Substitutions in a minibinder against a Vitreimonas copper-binding protein

The target is a copper-binding protein from Vitreimonas sp., or possibly one domain of it.

Target sequence: VPQSAEGVGVVRAIDARNNRITIAHEPIPALGWPSMVMAFQVHSADLLTGIAVGNRVNFTLVNHNGQPMVSALQAQR

Starting binder sequence: MTEEEFLELLKSFGIVISSESLKKMLSSPKGIDHLINVIEAAFFDDSEEQRRIKAKMKAYLNYLKKLNQ

Backbone model:
């Protein structure tokens, strides 16, 4: 499993209380993943600042103890 | 287990994949391995129920992988 992978998608839900974000993402070829909707843990709440449902985002997933975790998250302009 | 039942289990854990994409992933051992990785990634808690469902889904996928050999 790669140490990191990059993705793009549209935010479907934000659960700030649990530091989770649900993204309808485009394929992530580095992981062999198709388009899908999936929830991810976010490394810190600061990453969610300025992010809203409906935003198109670029994000980075890192392997944290066998679980993907969003380590970078930025709204596209 | 059927493909439709598998899709519903994924959906119950908040994972939505189209039937077309699922069929494509299931068509090769490599695609099946990727889907196993999705399932491993998706479960955030370690409840007994989620472990049982995860194991059932993985068993189904491994069975399908054996059939393609």
């Amino acid at each position: 499993v790669p140490q990191s992978a990059e993705g793009v998608g549209v935010v479907r839900a934000i659960d700030a209380r649990n530091n989770r974000i649900t993204i309808a993402h485009e394929p992530i070829p580095a992981l062999g993943w198709p388009s899908m909707v999936m929830a991810f843990q976010v490394h810190s709440a600061d990453l969610l600042t300025g992010i809203a449902v409906g935003n198109r985002v670029n994000f980075t997933l890192v392997n944290h103890n066998g679980q993907p975790m969003v380590s970078a998250l930025q709204a596209q302009r | 287990m059927t493909e439709e039942e598998f899709l519903e289990l994924l959906k119950s854990f908040g994972i939505v994949i189209s039937s077309e994409s699922l069929k494509k992933m299931l068509s090769s051992p490599k695609g099946i391995d990727h889907l196993i990785n999705v399932i491993e990634a998706a479960f955030f808690d370690d409840s007994e129920e989620q472990r049982r469902i995860k194991a059932k889904m993985k068993a189904y996928l491994n069975y399908l992988k054996k059939l393609n050999q």

Every structure and binding outcome described here is a computational prediction, not a measurement.

Q: The binder's Ala42 lies in a loop and grazes the target's Met38. What does A42V do?

A: It is predicted to destabilize the complex, so the starting sequence remains the working design. Valine only brushes the target's Met38 and Gln67, while the binder's Ile17 gains contact with target Pro34. The added bulk apparently finds little useful to do.

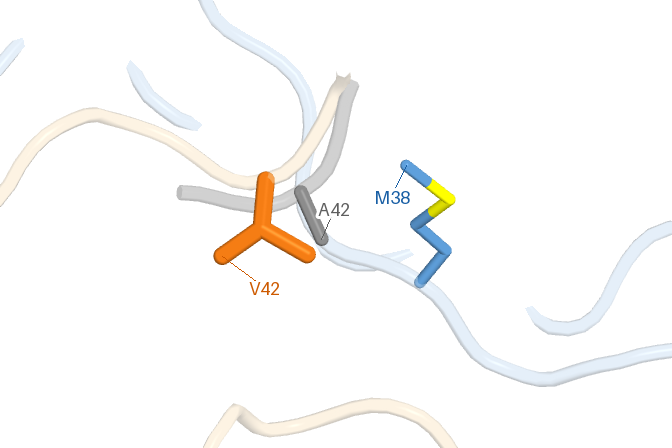
A42V beside target Met38, with the old side chain gray, the new one orange and the target's residues blue. Here and below, any dashes link polar atoms that lie close in one sampled model; a bond that most other predictions lack is treated as absent in the text.

Q: Val38, in the binder's third helix, rests against the target's Trp33 and Met36. How does V38Y fare?

A: This mutant is predicted to destabilize the complex severely, and it has no reliable placement on the target. The tyrosine ring is probably too large for the space.

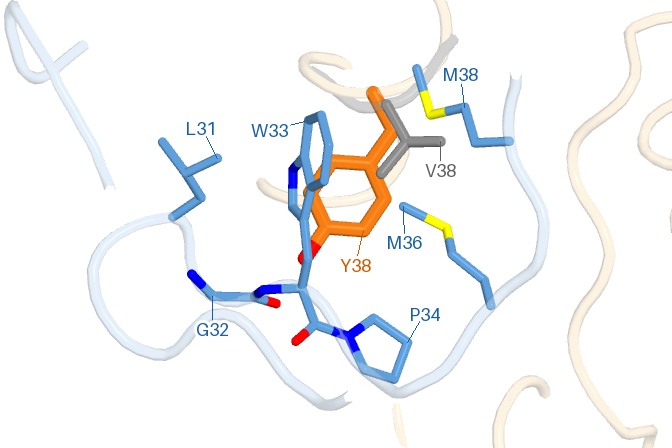
V38Y laid onto the earlier design's pose, near target Trp33, Met36 and Met38.

Q: Ala41, in the same helix, contacts the target's Trp33 and Pro68. What follows from A41I?

A: The substitution is predicted to destabilize the complex. Isoleucine keeps both partners and reaches target Met38, but binder Glu40 loses its backbone hydrogen bond to target Gln67, and binder Phe44 leaves target Ala39. A larger side chain may push its neighbors out of position.

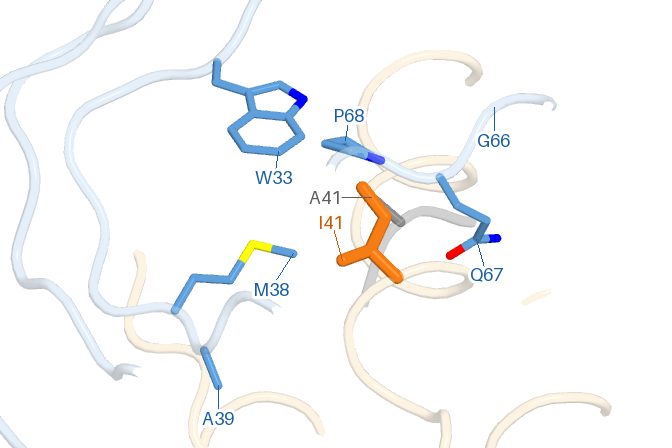
A41I near target Trp33, Met38, Gln67 and Pro68.

Q: What happens when V38S replaces the binder valine that lies against target Trp33 and Met36?

A: A large destabilization is predicted, with no dependable binding arrangement. Serine is small enough to fit, so the likely trouble is a polar hydroxyl among greasy side chains.

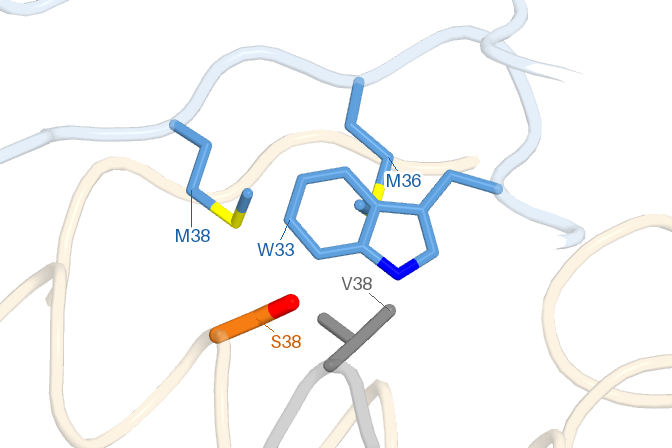
V38S with target Trp33, Met36 and Met38.

Q: The binder's loop residue Gly14 lightly touches the target's Val37 and Met38. What is the effect of G14L?

A: It is predicted to destabilize the complex greatly, leaving the binder's position uncertain. Glycine allows close approaches and backbone angles that leucine does not, and the loop may need these to lie along the target's strand.

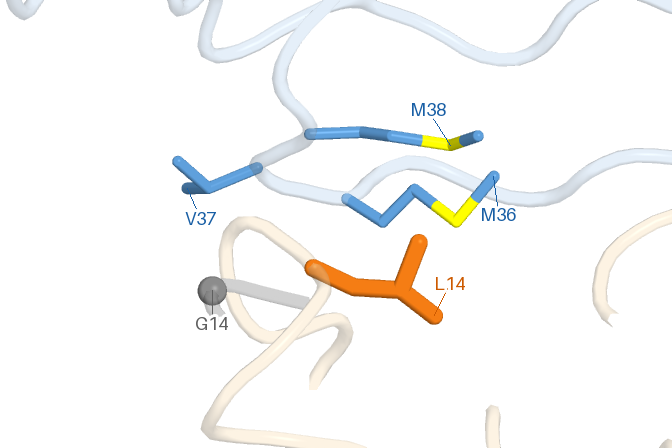
G14L laid onto the earlier design's pose, beside target Met36, Val37 and Met38.

Q: Next in that loop, the binder's Ile15 makes only slight contact with target Met36 and Val37. How does I15A turn out?

A: The mutant is predicted to be far less stable as a complex, and no trustworthy pose emerges. Such light contacts do not explain the loss, though isoleucine might support the loop from within the binder.

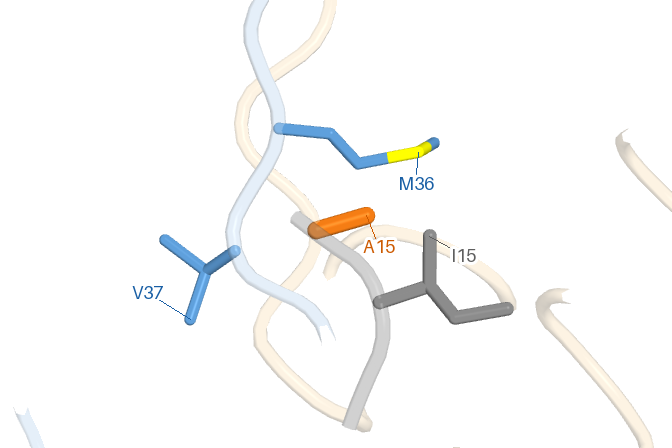
I15A beside target Met36 and Val37.

Q: What does A42Y do in place of the binder alanine that skims target Met38?

A: It is predicted to destabilize the complex strongly. Tyrosine lies against target Met38 and hydrogen-bonds to the backbone of target Ala39. However, binder Ala41 parts from target Trp33, and binder Phe44 from target Arg20 and Ala39. Together with the valine mutant, this suggests that position 42 has little spare room.

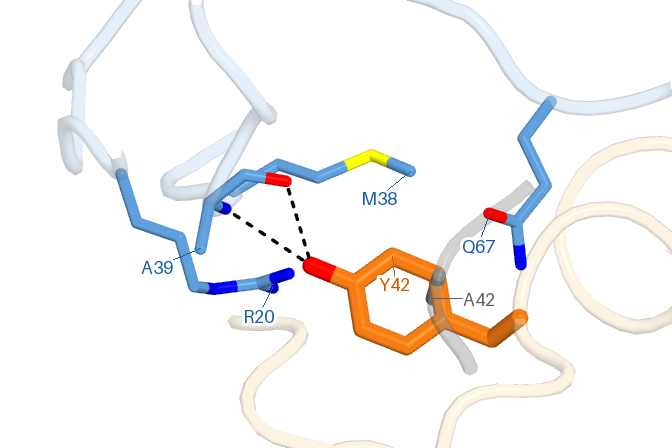
A42Y among target Arg20, Met38, Ala39 and Gln67.

Q: Ile17, in a binder loop, leans on the target's Met36. What comes of I17E?

A: Severe destabilization is predicted, and the binder cannot be placed with confidence. A charged carboxylate is costly to strip of water, and methionine probably offers nothing in return.

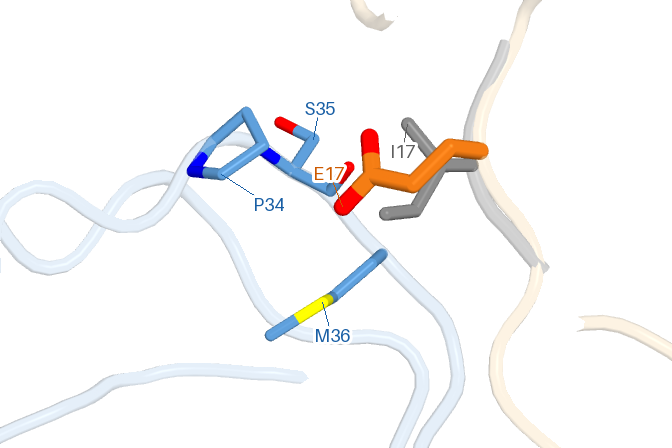
I17E laid onto the earlier design's pose, by target Pro34, Ser35 and Met36.

Q: Asn68, in the binder's fourth helix, has no lasting contact with the target. What does N68L do?

A: It is predicted to stabilize the complex, and this mutant becomes the working design. Leucine has no lasting target contact either, so the interface does not explain the gain. Its greater preference for helices may help the binder's own fold.

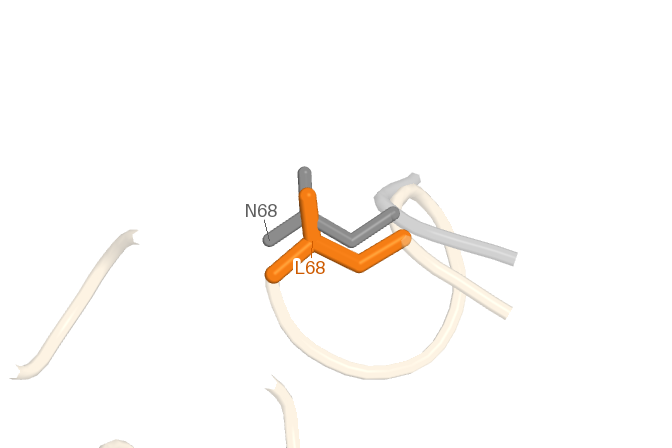
N68L, with no target residue close enough to be drawn.

Q: With Leu68 in place, the binder's Val38 still meets target Trp33 and Met36. How does V38E fare?

A: The substitution is predicted to destabilize the complex heavily, with no convincing pose. Glutamate is both longer than valine and charged, which probably suits this hydrophobic spot poorly.

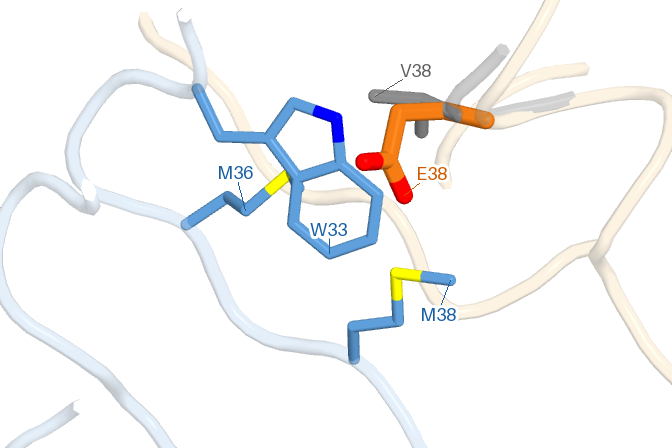
V38E laid onto the earlier design's pose, near target Trp33, Met36 and Met38.

Q: The binder's Ile17 also still contacts target Met36. What does I17E do in the design carrying Leu68?

A: Again it is predicted to destabilize the complex greatly, and the binding arrangement is uncertain. The distant leucine evidently does not offset a charge at this nonpolar contact.

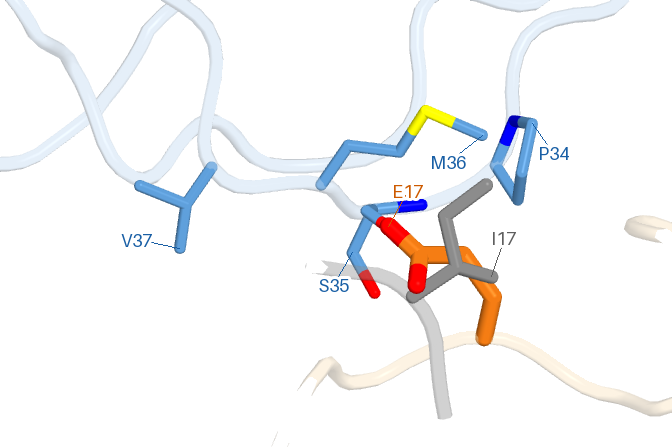
I17E with target Pro34, Ser35, Met36 and Val37.

Q: What results when V38A replaces the binder valine beside target Trp33 and Met36?

A: This mutant is predicted to stabilize the complex and becomes the working design. Alanine keeps target Trp33 and trades Met36 for Met38. The binder's Ile15 gains target Met38, its Ile17 gains target Pro34, and its His34 forms a backbone hydrogen bond with target Trp33, although the bond from binder Glu40 to target Gln67 goes. A side chain that is small yet nonpolar probably lets the helix settle closer.

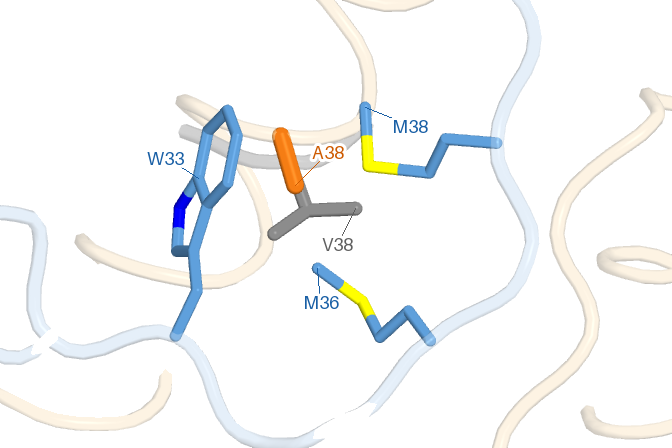
V38A with target Trp33, Met36 and Met38.

Q: Met25, in the binder's second helix, sits against the target's Pro34. What is the effect of M25D?

A: The complex is predicted to be greatly destabilized, with no reliable pose. Short, charged aspartate is probably unable to cover the proline ring as methionine does, and it is also less suited to a helix.

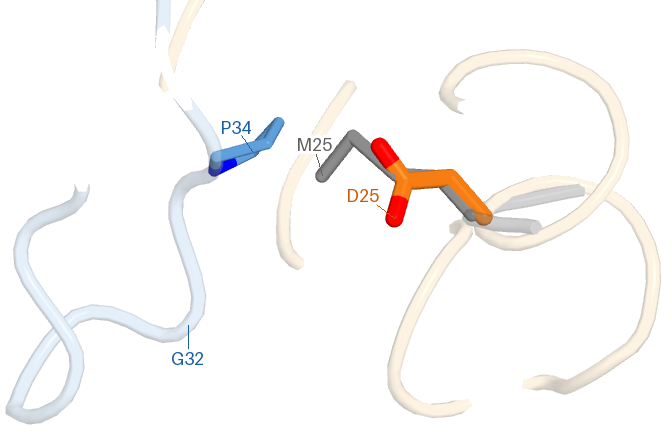
M25D laid onto the earlier design's pose, near target Gly32 and Pro34.

Q: His34, in the binder's third helix, contacts target Leu31 and Gly32. It hydrogen-bonds to the Leu31 backbone and has a backbone hydrogen bond with target Trp33. What does H34N do?

A: It is predicted to stabilize the complex, so Asn34 joins Ala38 and Leu68 in the working design. Asparagine keeps the Gly32 contact and the Trp33 bond but lets go of Leu31, and a salt bridge between binder Asp45 and target Arg20 disappears. These losses do not explain the gain, though a smaller polar residue may fit the target's loop more easily.

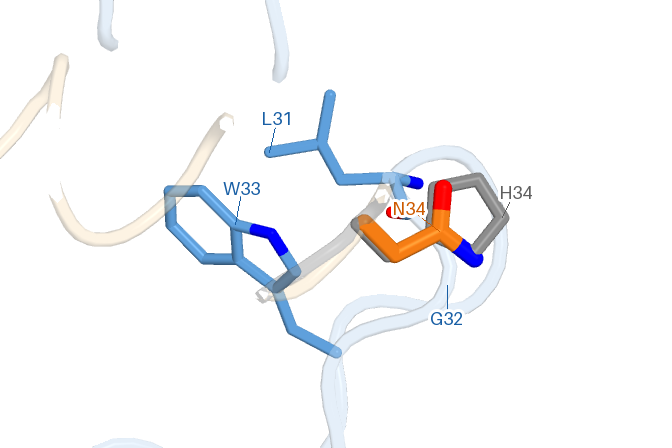
H34N beside target Leu31, Gly32 and Trp33.

Q: The binder's Ala38 now nestles against target Trp33 and Met38. What follows from A38I?

A: A large destabilization is predicted. Isoleucine touches target Trp33 and Met36, as valine did. Binder Ile15 loses target Met38, and backbone hydrogen bonds vanish between binder Asn34 and target Trp33 and between binder Phe43 and target Ala39. Even nonpolar bulk seems to prop the surfaces apart here.

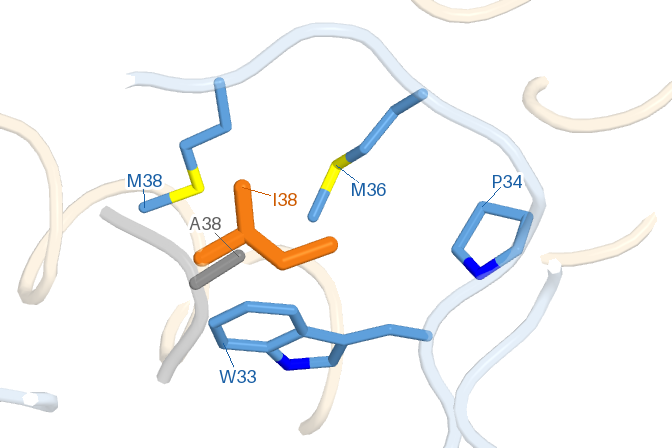
A38I among target Trp33, Pro34, Met36 and Met38.

Q: The binder's loop residue Phe44 began against target Arg20, Ala39, Phe40 and Gln41, but has no persistent target contact in the working design. How does F44T fare?

A: Predicted stability is about the same, and the substitution is not kept. Threonine grazes target Arg20. Binder Ala38 shifts from target Met38 to Met36, binder Ile15 loses target Met38, and binder Phe43 loses side-chain packing with target Ala39. The ring at position 44 appears dispensable by this stage.

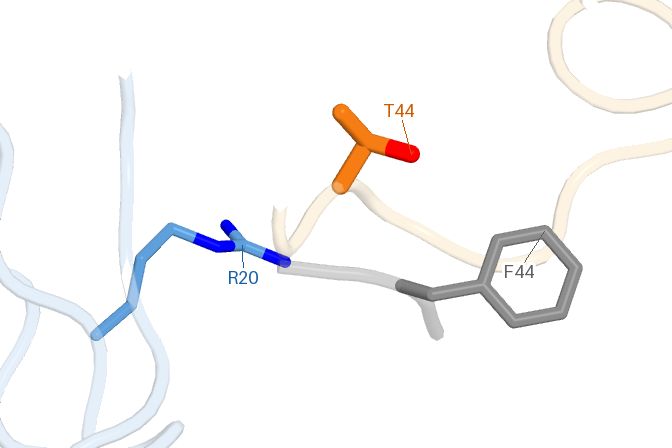
F44T near target Arg20.

Q: The binder's Ala41 still lies against target Trp33 and Pro68. What does A41L do?

A: The mutant is predicted to destabilize the complex. Leucine holds the same partners, and binder Asp45 regains its salt bridge with target Arg20, so the contacts alone do not account for the decline. As with isoleucine, the space may simply suit alanine better.

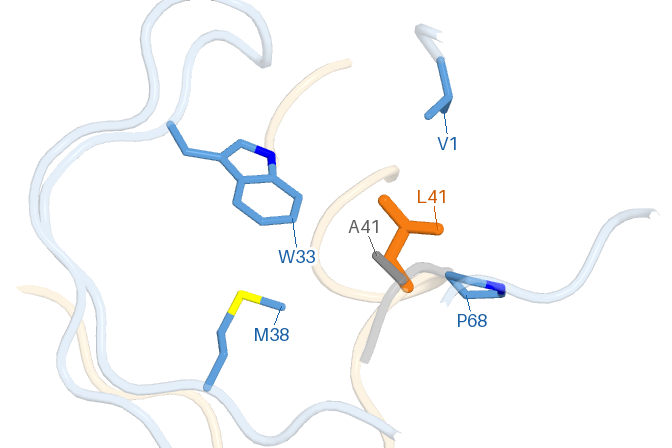
A41L with target Val1, Trp33, Met38 and Pro68.

Q: Asp46, in a binder loop, makes no regular contact with the target. What comes of reversing its charge with D46K?

A: The predicted stability of the complex hardly changes, and Asp46 stays. Lysine also finds no steady partner on the target, which probably explains why the charge matters little.

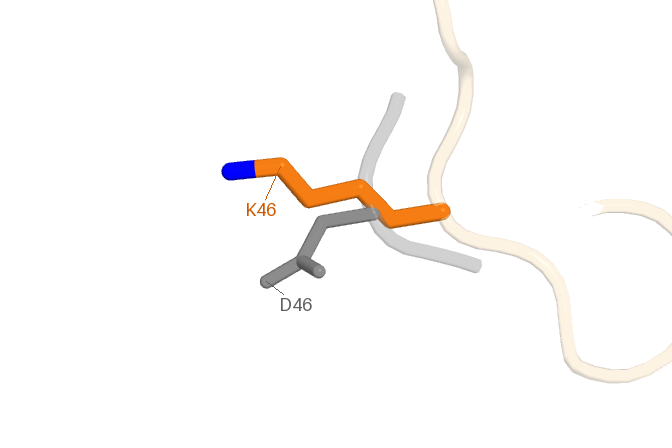
D46K, with no target residue near enough to be drawn.

Q: Asn37, in the binder's third helix, just brushes the target's Trp33. What is the effect of N37L?

A: It is predicted to leave stability roughly unchanged and is not carried forward. Leucine contacts target Val1, Trp33 and Pro68. Binder Ala41 gains target Phe40, and binder Phe44 gains target Gln41. Binder Phe43 forms a backbone hydrogen bond with target Gln67, but loses target Arg20 and Ala39, including its backbone pairing with the latter. The gains and losses seem to cancel.

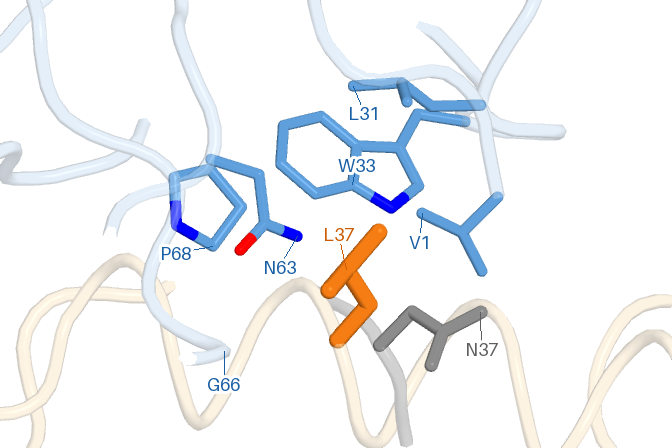
N37L near target Val1, Trp33 and Pro68.

The best design overall carries N68L, V38A and H34N. It is predicted to form a far more stable complex than the starting binder, and its interface is modelled with confidence.

Final binder sequence: MTEEEFLELLKSFGIVISSESLKKMLSSPKGIDNLINAIEAAFFDDSEEQRRIKAKMKAYLNYLKKLLQ

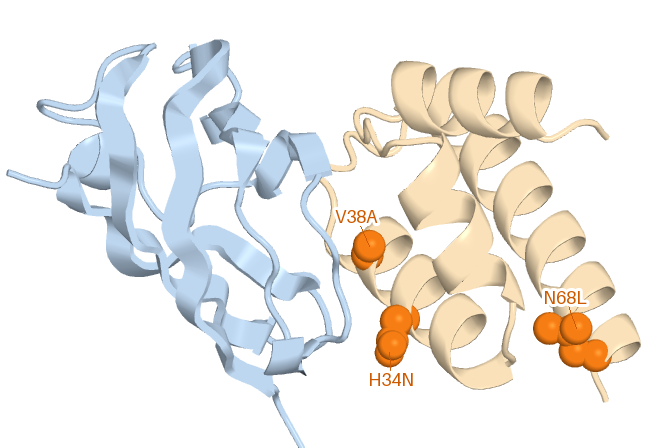
The whole final complex, with the target pale blue, the binder pale orange and the side chains that differ from the start as orange spheres.

For this target, the predictions favor a close, largely nonpolar fit supported by backbone hydrogen bonds. The binder's Gly14 and Val16 pair with the backbone of target Ala39 and Val37. Hydrophobic side chains at binder positions 15, 17 and 25 cover target Met38, Met36 and Pro34, with binder Ser21 also against the proline. Binder Phe43 spans target Asn18, Arg20, Ala39, Phe40 and Gln41 and pairs with the Ala39 backbone, although no substitution tests it directly.

Around target Trp33, the predictions favor small residues: asparagine at binder position 34 and alanine at 38, 41 and 42. Away from the interface, they prefer leucine at 68. They disfavor bulk at binder positions 14, 38, 41 and 42, a polar group at 38, negative charge at 17 and 25, and trimming Ile15 to alanine. Extra contacts alone are no assurance of stronger predicted binding, since a larger side chain often costs contacts elsewhere.